# A nanobody against an alphaproteobacterial anti-sigma factor antagonist

The nanobody covered a surface of the anti-sigma factor antagonist where helices, a strand and neighbouring loops brought arginines together with aromatic and aliphatic side chains. All structures and binding outcomes described here came from prediction, not measurement.

Target sequence: MPAMRRQIDVQTEQRHGYTVIRPRGEIDLHVSNDLRHALLKAVNAGAHVIVDMAGVNYIDSSGIASLIEAFQRARTRDQRFRLAAVPDSAMRVMRIAQLDRVFWIYDTVAAAAGEDA

Starting nanobody, numbered sequentially rather than by an antibody scheme: QVQLQESGGGLVQPGGSLTLSCAASGYTLFIKAMGWFRQAPGKENEGVAAILGDDGRATYADSVKGRFTISRDNAKDTVYLRMNSLKPEDTAIYYCASSTSDSTSFSTFNYWGQGTQVTVSS

This is the structural model for those sequences.
């Protein structure tokens, strides 16, 4: 029986002038290119982006690199690129590389979209 | 380290206009906000304008509201200060500044350029 390629579930929705991208599961070398492609597709289309990280239970350096690339692309296009609901495990990885100081990080998607008061 | 280079200062008549530029280089991904301060002869340094890198939200000192506009070009890591309706009281050395804080509050800016002179005189 042929081995099935592992894929990452990535949901998208429109919210208050943002494209919200919701990866779910483990983000590693095997699926980081799929995440990269989804993020860059939204950025290249001119979207302001929120990446909802609530469903990400693991992320490695390849997944982090995908986020950095999309962030840099959005920045040069004057598009907002925000992270929301980053789990503690992903936050620890980001802190080691000081990326918690680079990304614009919010507790919730609503906060990232400017809906909280 | 971040390096900040101001340009665009000069001599201008009252009521005139001038645009200042500040290019950032080095570790610019850590910059969350950029802004302008000024120091007139014999006076304390004061904040003029600040802008967030993410959404472009800006704050201005009351003395310049309606006359000055801060803007940014993130692709060039550059901020601009367009100064219209200039008055002799605007004569000062203008300093570019940056912050790693997600805030336009002038108290958060702690990295500074060398300054550029603006003189408003007939």
């Amino acid at each position: 029986m042929p081995a099935m390629r592992r894929q990452i579930d990535v949901q998208t929705e429109q919210r208050h002038g943002y494209t919200v991208i919701r990866p779910r599961g483990e983000i590693d070398l095997h699926v980081s290119n799929d995440l990269r492609h989804a993020l860059l597709k939204a950025v290249n289309a001119g979207a302001h982006v929120i990446v909802d990280m609530a469903g990400v239970n693991y992320i490695d350096s390849s997944g982090i690199a995908s986020l950095i690339e999309a962030f840099q692309r959005a920045r040069t296009r004057d598009q907002r690129f925000r992270l929301a609901a980053v789990p503690d495990s992903a936050m620890r990885v980001m802190r080691i590389a000081q990326l918690d100081r680079v990304f614009w990080i919010y507790d919730t998607v609503a906060a990232a979209a400017g809906e909280d008061a | 380290q971040v390096q900040l280079q101001e340009s665009g200062g000069g001599l201008v008549q009252p009521g005139g206009s001038l645009t200042l530029s500040c290019a950032a280089s080095g570790y610019t991904l850590f910059i969350k906000a950029m802004g302008w301060f000024r120091q007139a002869p014999g006076k304390e340094n004061e904040g003029v304008a600040a802008i967030l890198g993410d959404d472009g939200r800006a704050t201005y000192a009351d003395s310049v509201k309606g006359r000055f506009t801060i803007s940014r070009d993130n692709a060039k890591d550059t901020v601009y200060l367009r100064m219209n309706s200039l008055k002799p009281e605007d004569t000062a050395i203008y300093y570019c500044a940056s912050s790693t804080s997600d805030s336009t509050s002038f108290s958060t800016f702690n990295y500074w350029g060398q300054g550029t002179q603006v003189t408003v005189s007939s």

In the starting model, CDR1 lay against the target's helices, CDR2 met target Arg80, Arg82 and Trp104, and CDR3 also reached that tryptophan. The framework contacted target Arg75, Thr76 and Asp78. Each variant was made from the running best and compared with it.

## Around target Trp104 and Arg75

K32Y and D54E were introduced together. Binder Lys32 had hydrogen-bonded to the backbone of target Arg101 and rested against Val102 and Trp104, while binder Asp54 had contacted target Arg80 and Trp104 and formed a salt bridge with Arg82. The variant was predicted to diminish binding greatly. It had no reliable placement on the target, and the effects of the bulkier ring and the longer acid could not be separated.

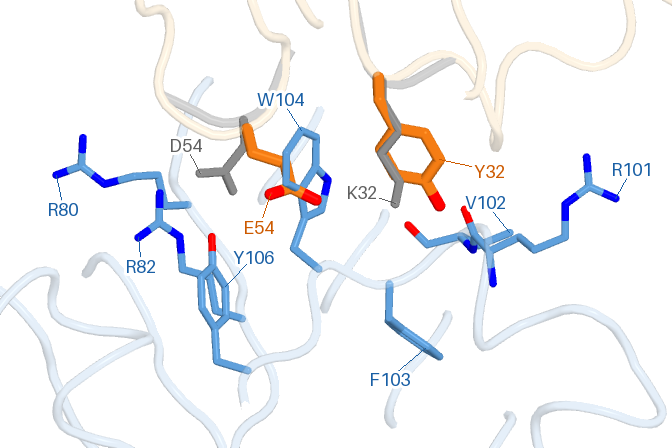
K32Y and D54E laid onto the earlier design's pose near target Arg82, Arg101 and Trp104, with old side chains gray, new ones orange and target residues blue. In every panel, a dashed line is a polar contact in that particular model; the discussion ignores those that don't recur across predictions.

D54E was next paired with D102E, lengthening both the binder's partner for target Arg82 and a CDR3 aspartate that lay against target Trp104. This variant came out behind in the prediction. Its pose was uncertain; the charges were unchanged, so the extra reach of either acid may have fitted poorly.

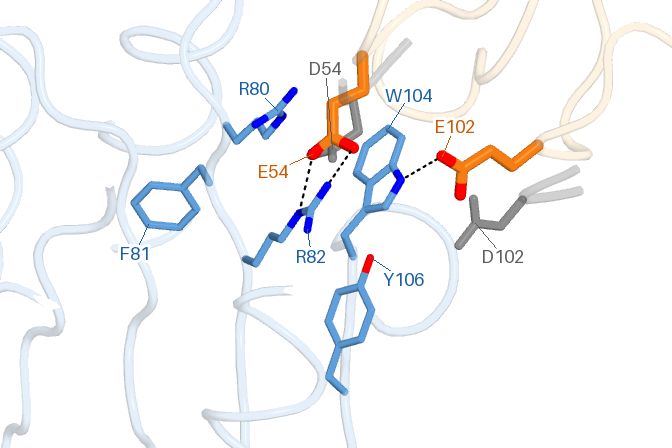
D54E and D102E beside target Arg80, Arg82, Trp104 and Tyr106.

T28I replaced a CDR1 threonine that only grazed target Arg75. It was predicted to boost binding and became the running best. The isoleucine made similarly marginal contact, and binder Ala75 no longer touched target Thr76, so the contacts did not explain the gain.

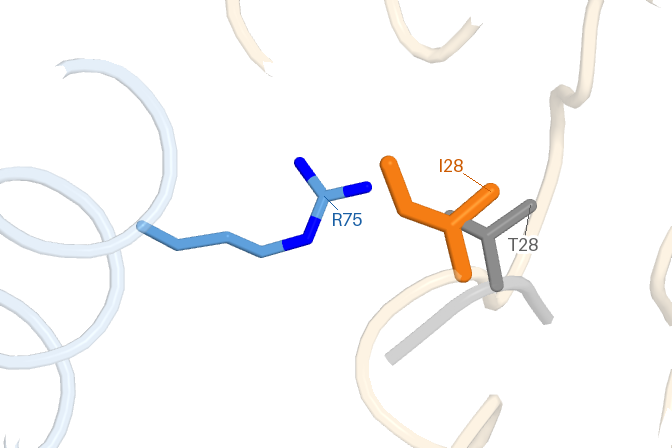
T28I beside target Arg75.

G53L and D102E altered binder Gly53, which skimmed target Trp104, and binder Asp102, which leaned on the same ring. The pair fell behind the running best in the prediction. Binder Leu53 found no lasting contact, although Glu102 kept target Trp104 and hydrogen-bonded to target Tyr106, and binder Asp55 reached target Arg80. A cost of replacing the small, flexible glycine may have outweighed these additions, but neither substitution was isolated.

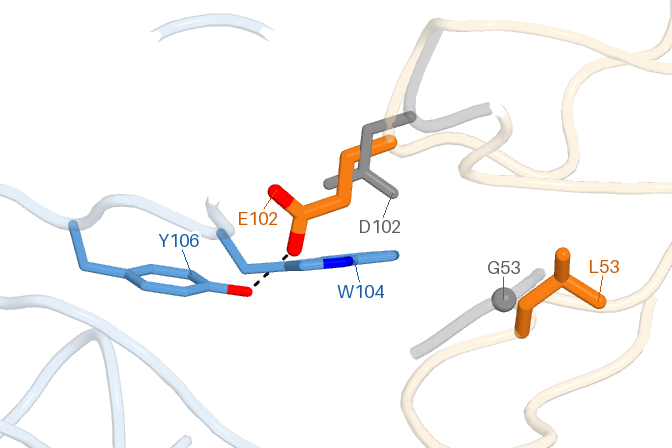
G53L and D102E with target Trp104 and Tyr106.

## The Arg82 strand and its neighbours on the target

F30V and D54V placed valines at binder Phe30, which had lain across target Gln98, Arg101 and Val102, and at binder Asp54, the partner of target Arg82. Predicted binding was sharply diminished. No dependable pose emerged, plausibly because a broad aromatic contact and a charge pair were removed together.

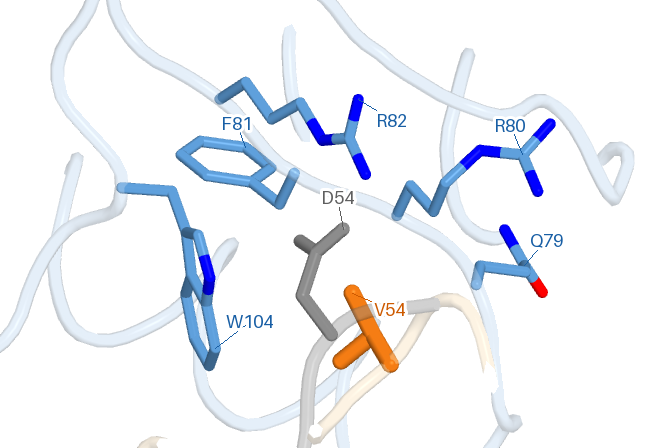
D54V among target Arg80, Phe81, Arg82 and Trp104.

D54L alone exchanged the aspartate beside target Arg80, Arg82 and Trp104 for a hydrophobic residue of similar shape. It came out far behind in the prediction. The binder could not be placed with confidence, suggesting that this arginine-rich site favored a carboxylate.

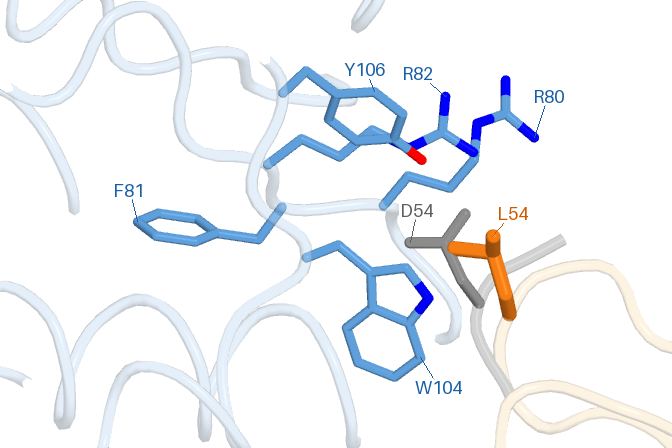
D54L near target Arg80, Arg82 and Trp104.

L52R and D102K added positive charge at binder Leu52, which had no stable target contact, and at binder Asp102, next to target Trp104. The variant came out ahead in the prediction, and both substitutions were carried forward with T28I. Binder Arg52 found no steady partner, whereas Lys102 stayed against target Trp104 and hydrogen-bonded to the backbone of target Ile105. Binder Lys32 lost its packing against target Val102 and a hydrogen bond to the backbone of target Phe103. The new lysine's reach may have helped, but the credit belonged to the pair.

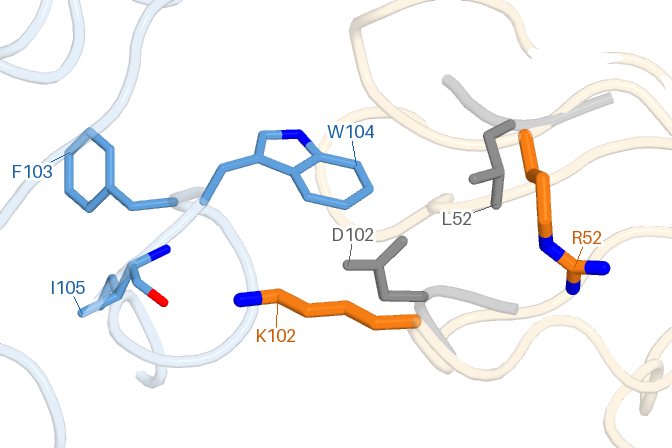
L52R and D102K with target Phe103, Trp104 and Ile105.

## The target patch around Arg101 and Val102

F30N and K32F changed binder Phe30, which covered target Gln98, Arg101 and Val102, and binder Lys32, which now hydrogen-bonded to the backbones of target Arg101 and Val102 while lying along Trp104. The prediction put this variant far behind. Its pose was unresolved; asparagine probably offered too little nonpolar surface, and a phenyl ring could not donate the lysine's hydrogen bonds.

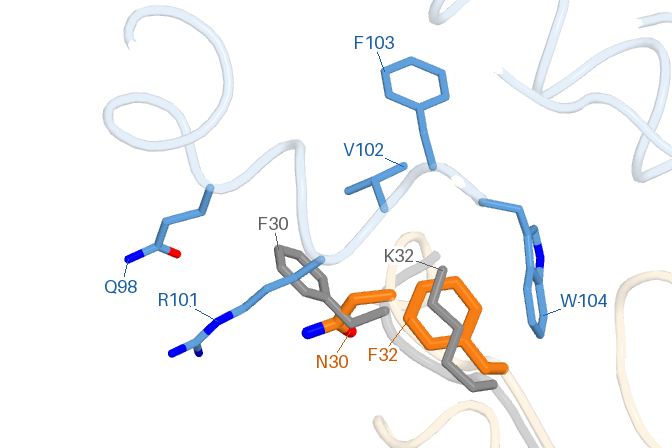
F30N and K32F near target Gln98, Arg101, Val102 and Trp104.

K32Y, on its own, replaced the amine bonded to that stretch of target backbone with a phenol. It was predicted to diminish binding severely. No trustworthy pose was found. Lysine probably suited the site because its flexible chain could follow the tryptophan ring and deliver a charged donor to backbone carbonyls, which a rigid tyrosine could not readily imitate.

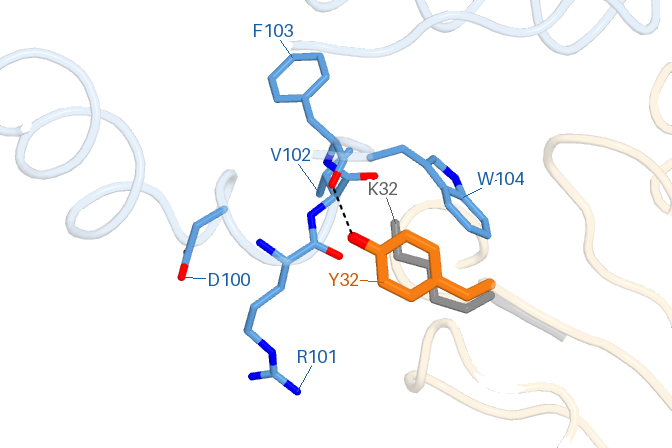
K32Y beside target Arg101, Val102, Phe103 and Trp104.

F30I and G53K replaced the ring over target Gln98, Arg101 and Val102 and the glycine at the edge of target Trp104. Predicted binding fell steeply. The binder shifted, with Ile30 retaining only target Arg101 and binder Lys53 lying close to target Arg75. Reduced packing and repulsion between like charges could both have contributed.

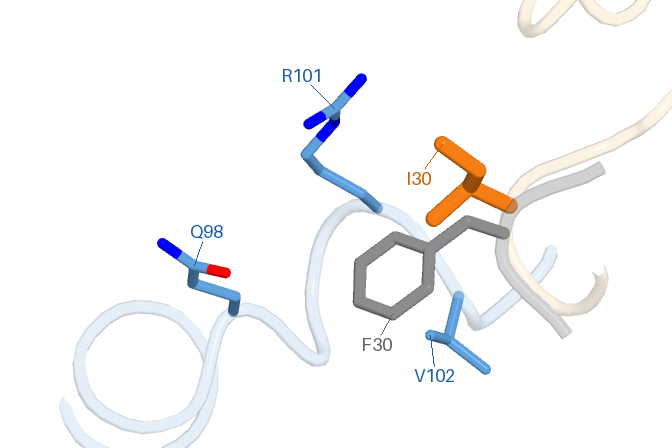
F30I with target Gln98, Arg101 and Val102.

K32W and G53I enlarged two binder residues bordering target Trp104, the backbone-bonding lysine and the lightly touching glycine. This combination came out far behind in the prediction. The model gave no clear pose, leaving crowding and loss of the lysine's hydrogen bonds as possible causes.

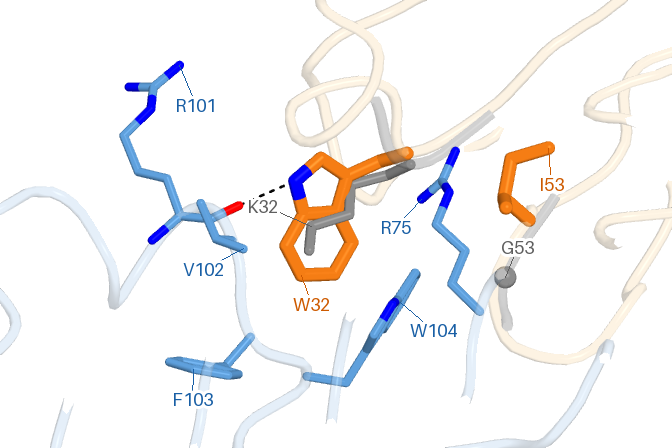
K32W and G53I near target Arg75, Arg101, Val102 and Trp104.

F30E put an acid in place of the ring that spanned target Gln98, Arg101 and Val102. It was predicted to diminish binding by a wide margin. Binder Glu30 touched only target Arg101, with which it formed a salt bridge, and binder Asn74 moved its packing from target Arg75 to Asp78. An ion pair apparently could not repay the loss of broad aromatic contact.

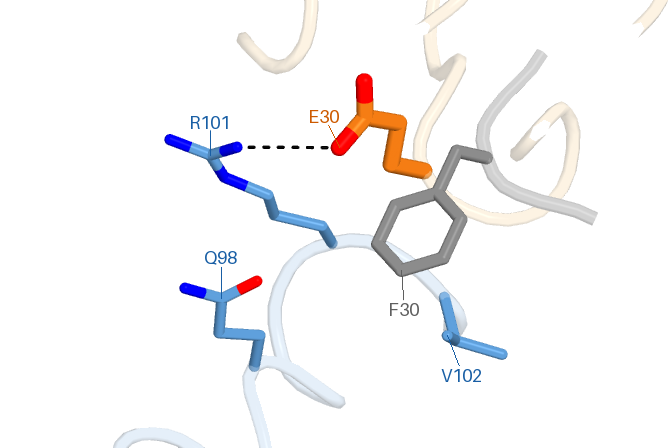
F30E against target Gln98, Arg101 and Val102.

## The binder's CDR3 periphery and CDR1 face

S103P and T108D changed CDR3 residues that had no persistent contact with the target. Together they were predicted to boost binding, and both joined the running best. Neither new residue engaged the target steadily, and binder Lys102 lost its hydrogen bond to target Ile105. The contacts offered no explanation, although proline may have restrained the loop.

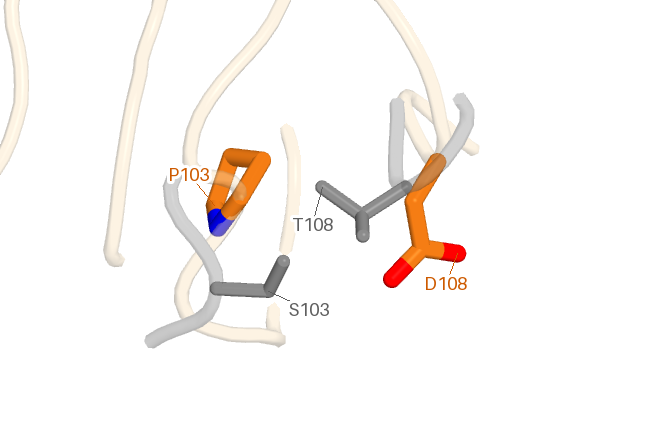
S103P and T108D, with no target residue near enough to be drawn.

I28L and F30H altered binder Ile28, which brushed target Arg75, and binder Phe30, on the patch around target Val102. The variant came out far behind in the prediction. No reliable pose remained. Histidine's smaller, more polar ring may have been a poor replacement for phenylalanine, though a contribution from I28L could not be excluded.

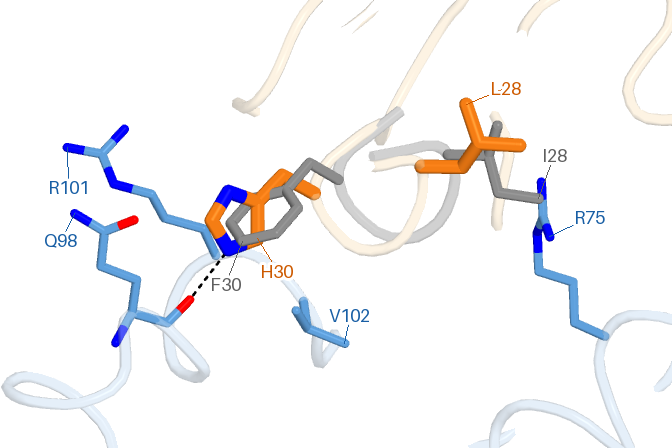
I28L and F30H with target Arg75, Gln98, Arg101 and Val102.

F30V alone shortened the side chain resting on target Gln98, Arg101 and Val102. Predicted binding was greatly diminished. The pose moved, and binder Val30 only skimmed target Arg101 and Val102. Binder Lys32 lost its hydrogen bonds to their backbones, and binder Asp54 left target Arg80, suggesting that the phenyl ring had also held neighbouring contacts in register.

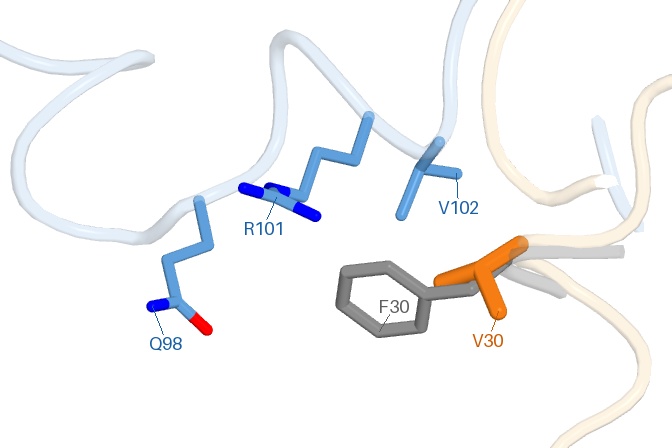
F30V beside target Gln98, Arg101 and Val102.

S101R replaced a CDR3 serine that lacked a regular partner on the target. Predicted binding was essentially unchanged, and the substitution was not kept. The new arginine also made no sustained contact, consistent with a position outside the interface.

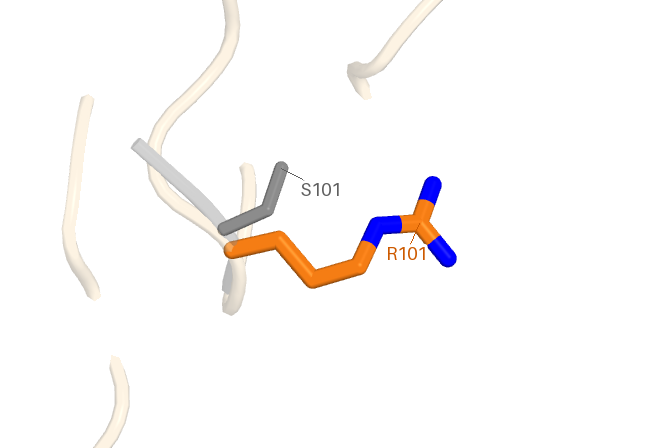
S101R, with no target residue within drawing distance.

## The interface as a whole

The overall best design carried T28I, L52R, D102K, S103P and T108D. It came out far ahead of the start in the prediction, with a confidently modelled interface.

Final sequence: QVQLQESGGGLVQPGGSLTLSCAASGYILFIKAMGWFRQAPGKENEGVAAIRGDDGRATYADSVKGRFTISRDNAKDTVYLRMNSLKPEDTAIYYCASSTSKPTSFSDFNYWGQGTQVTVSS

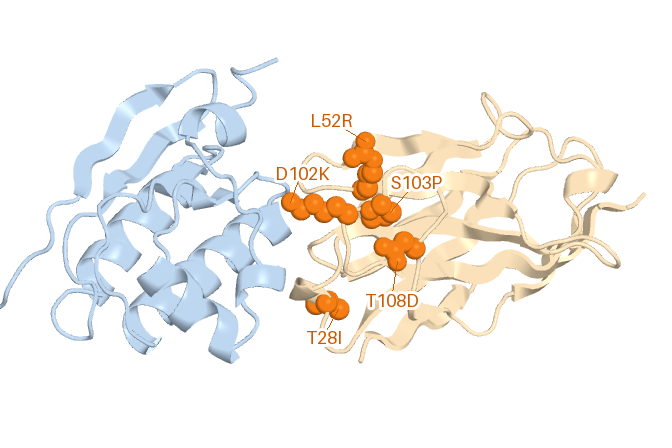
The final complex, with the target pale blue, the binder pale orange and side chains that differ from the start as orange spheres.

The predictions favored a binder that kept its central contacts: a large, nonpolar aromatic ring at position 30 over target Gln98, Arg101 and Val102; a lysine at 32 reaching the target backbone beside Trp104; and a short acid at 54 paired with target Arg82. Around these, binder Leu29 lay against target Phe71, Gln72 and Val102, and framework Arg72, Asn74 and Asp77 made polar contacts at target Arg75 and Asp78, although these binder positions were never varied.

The predictions disfavored smaller or polar residues at binder position 30, aromatic residues at 32 and hydrophobic residues at 54, even when, as with F30E, a new salt bridge appeared. Glutamate at 54 or 102 and bulky replacements for Gly53 also accompanied losses, but only in paired substitutions. Predicted gains came from the margins of the interface: isoleucine at 28, arginine at 52 together with lysine at 102 against target Trp104, and proline at 103 together with aspartate at 108.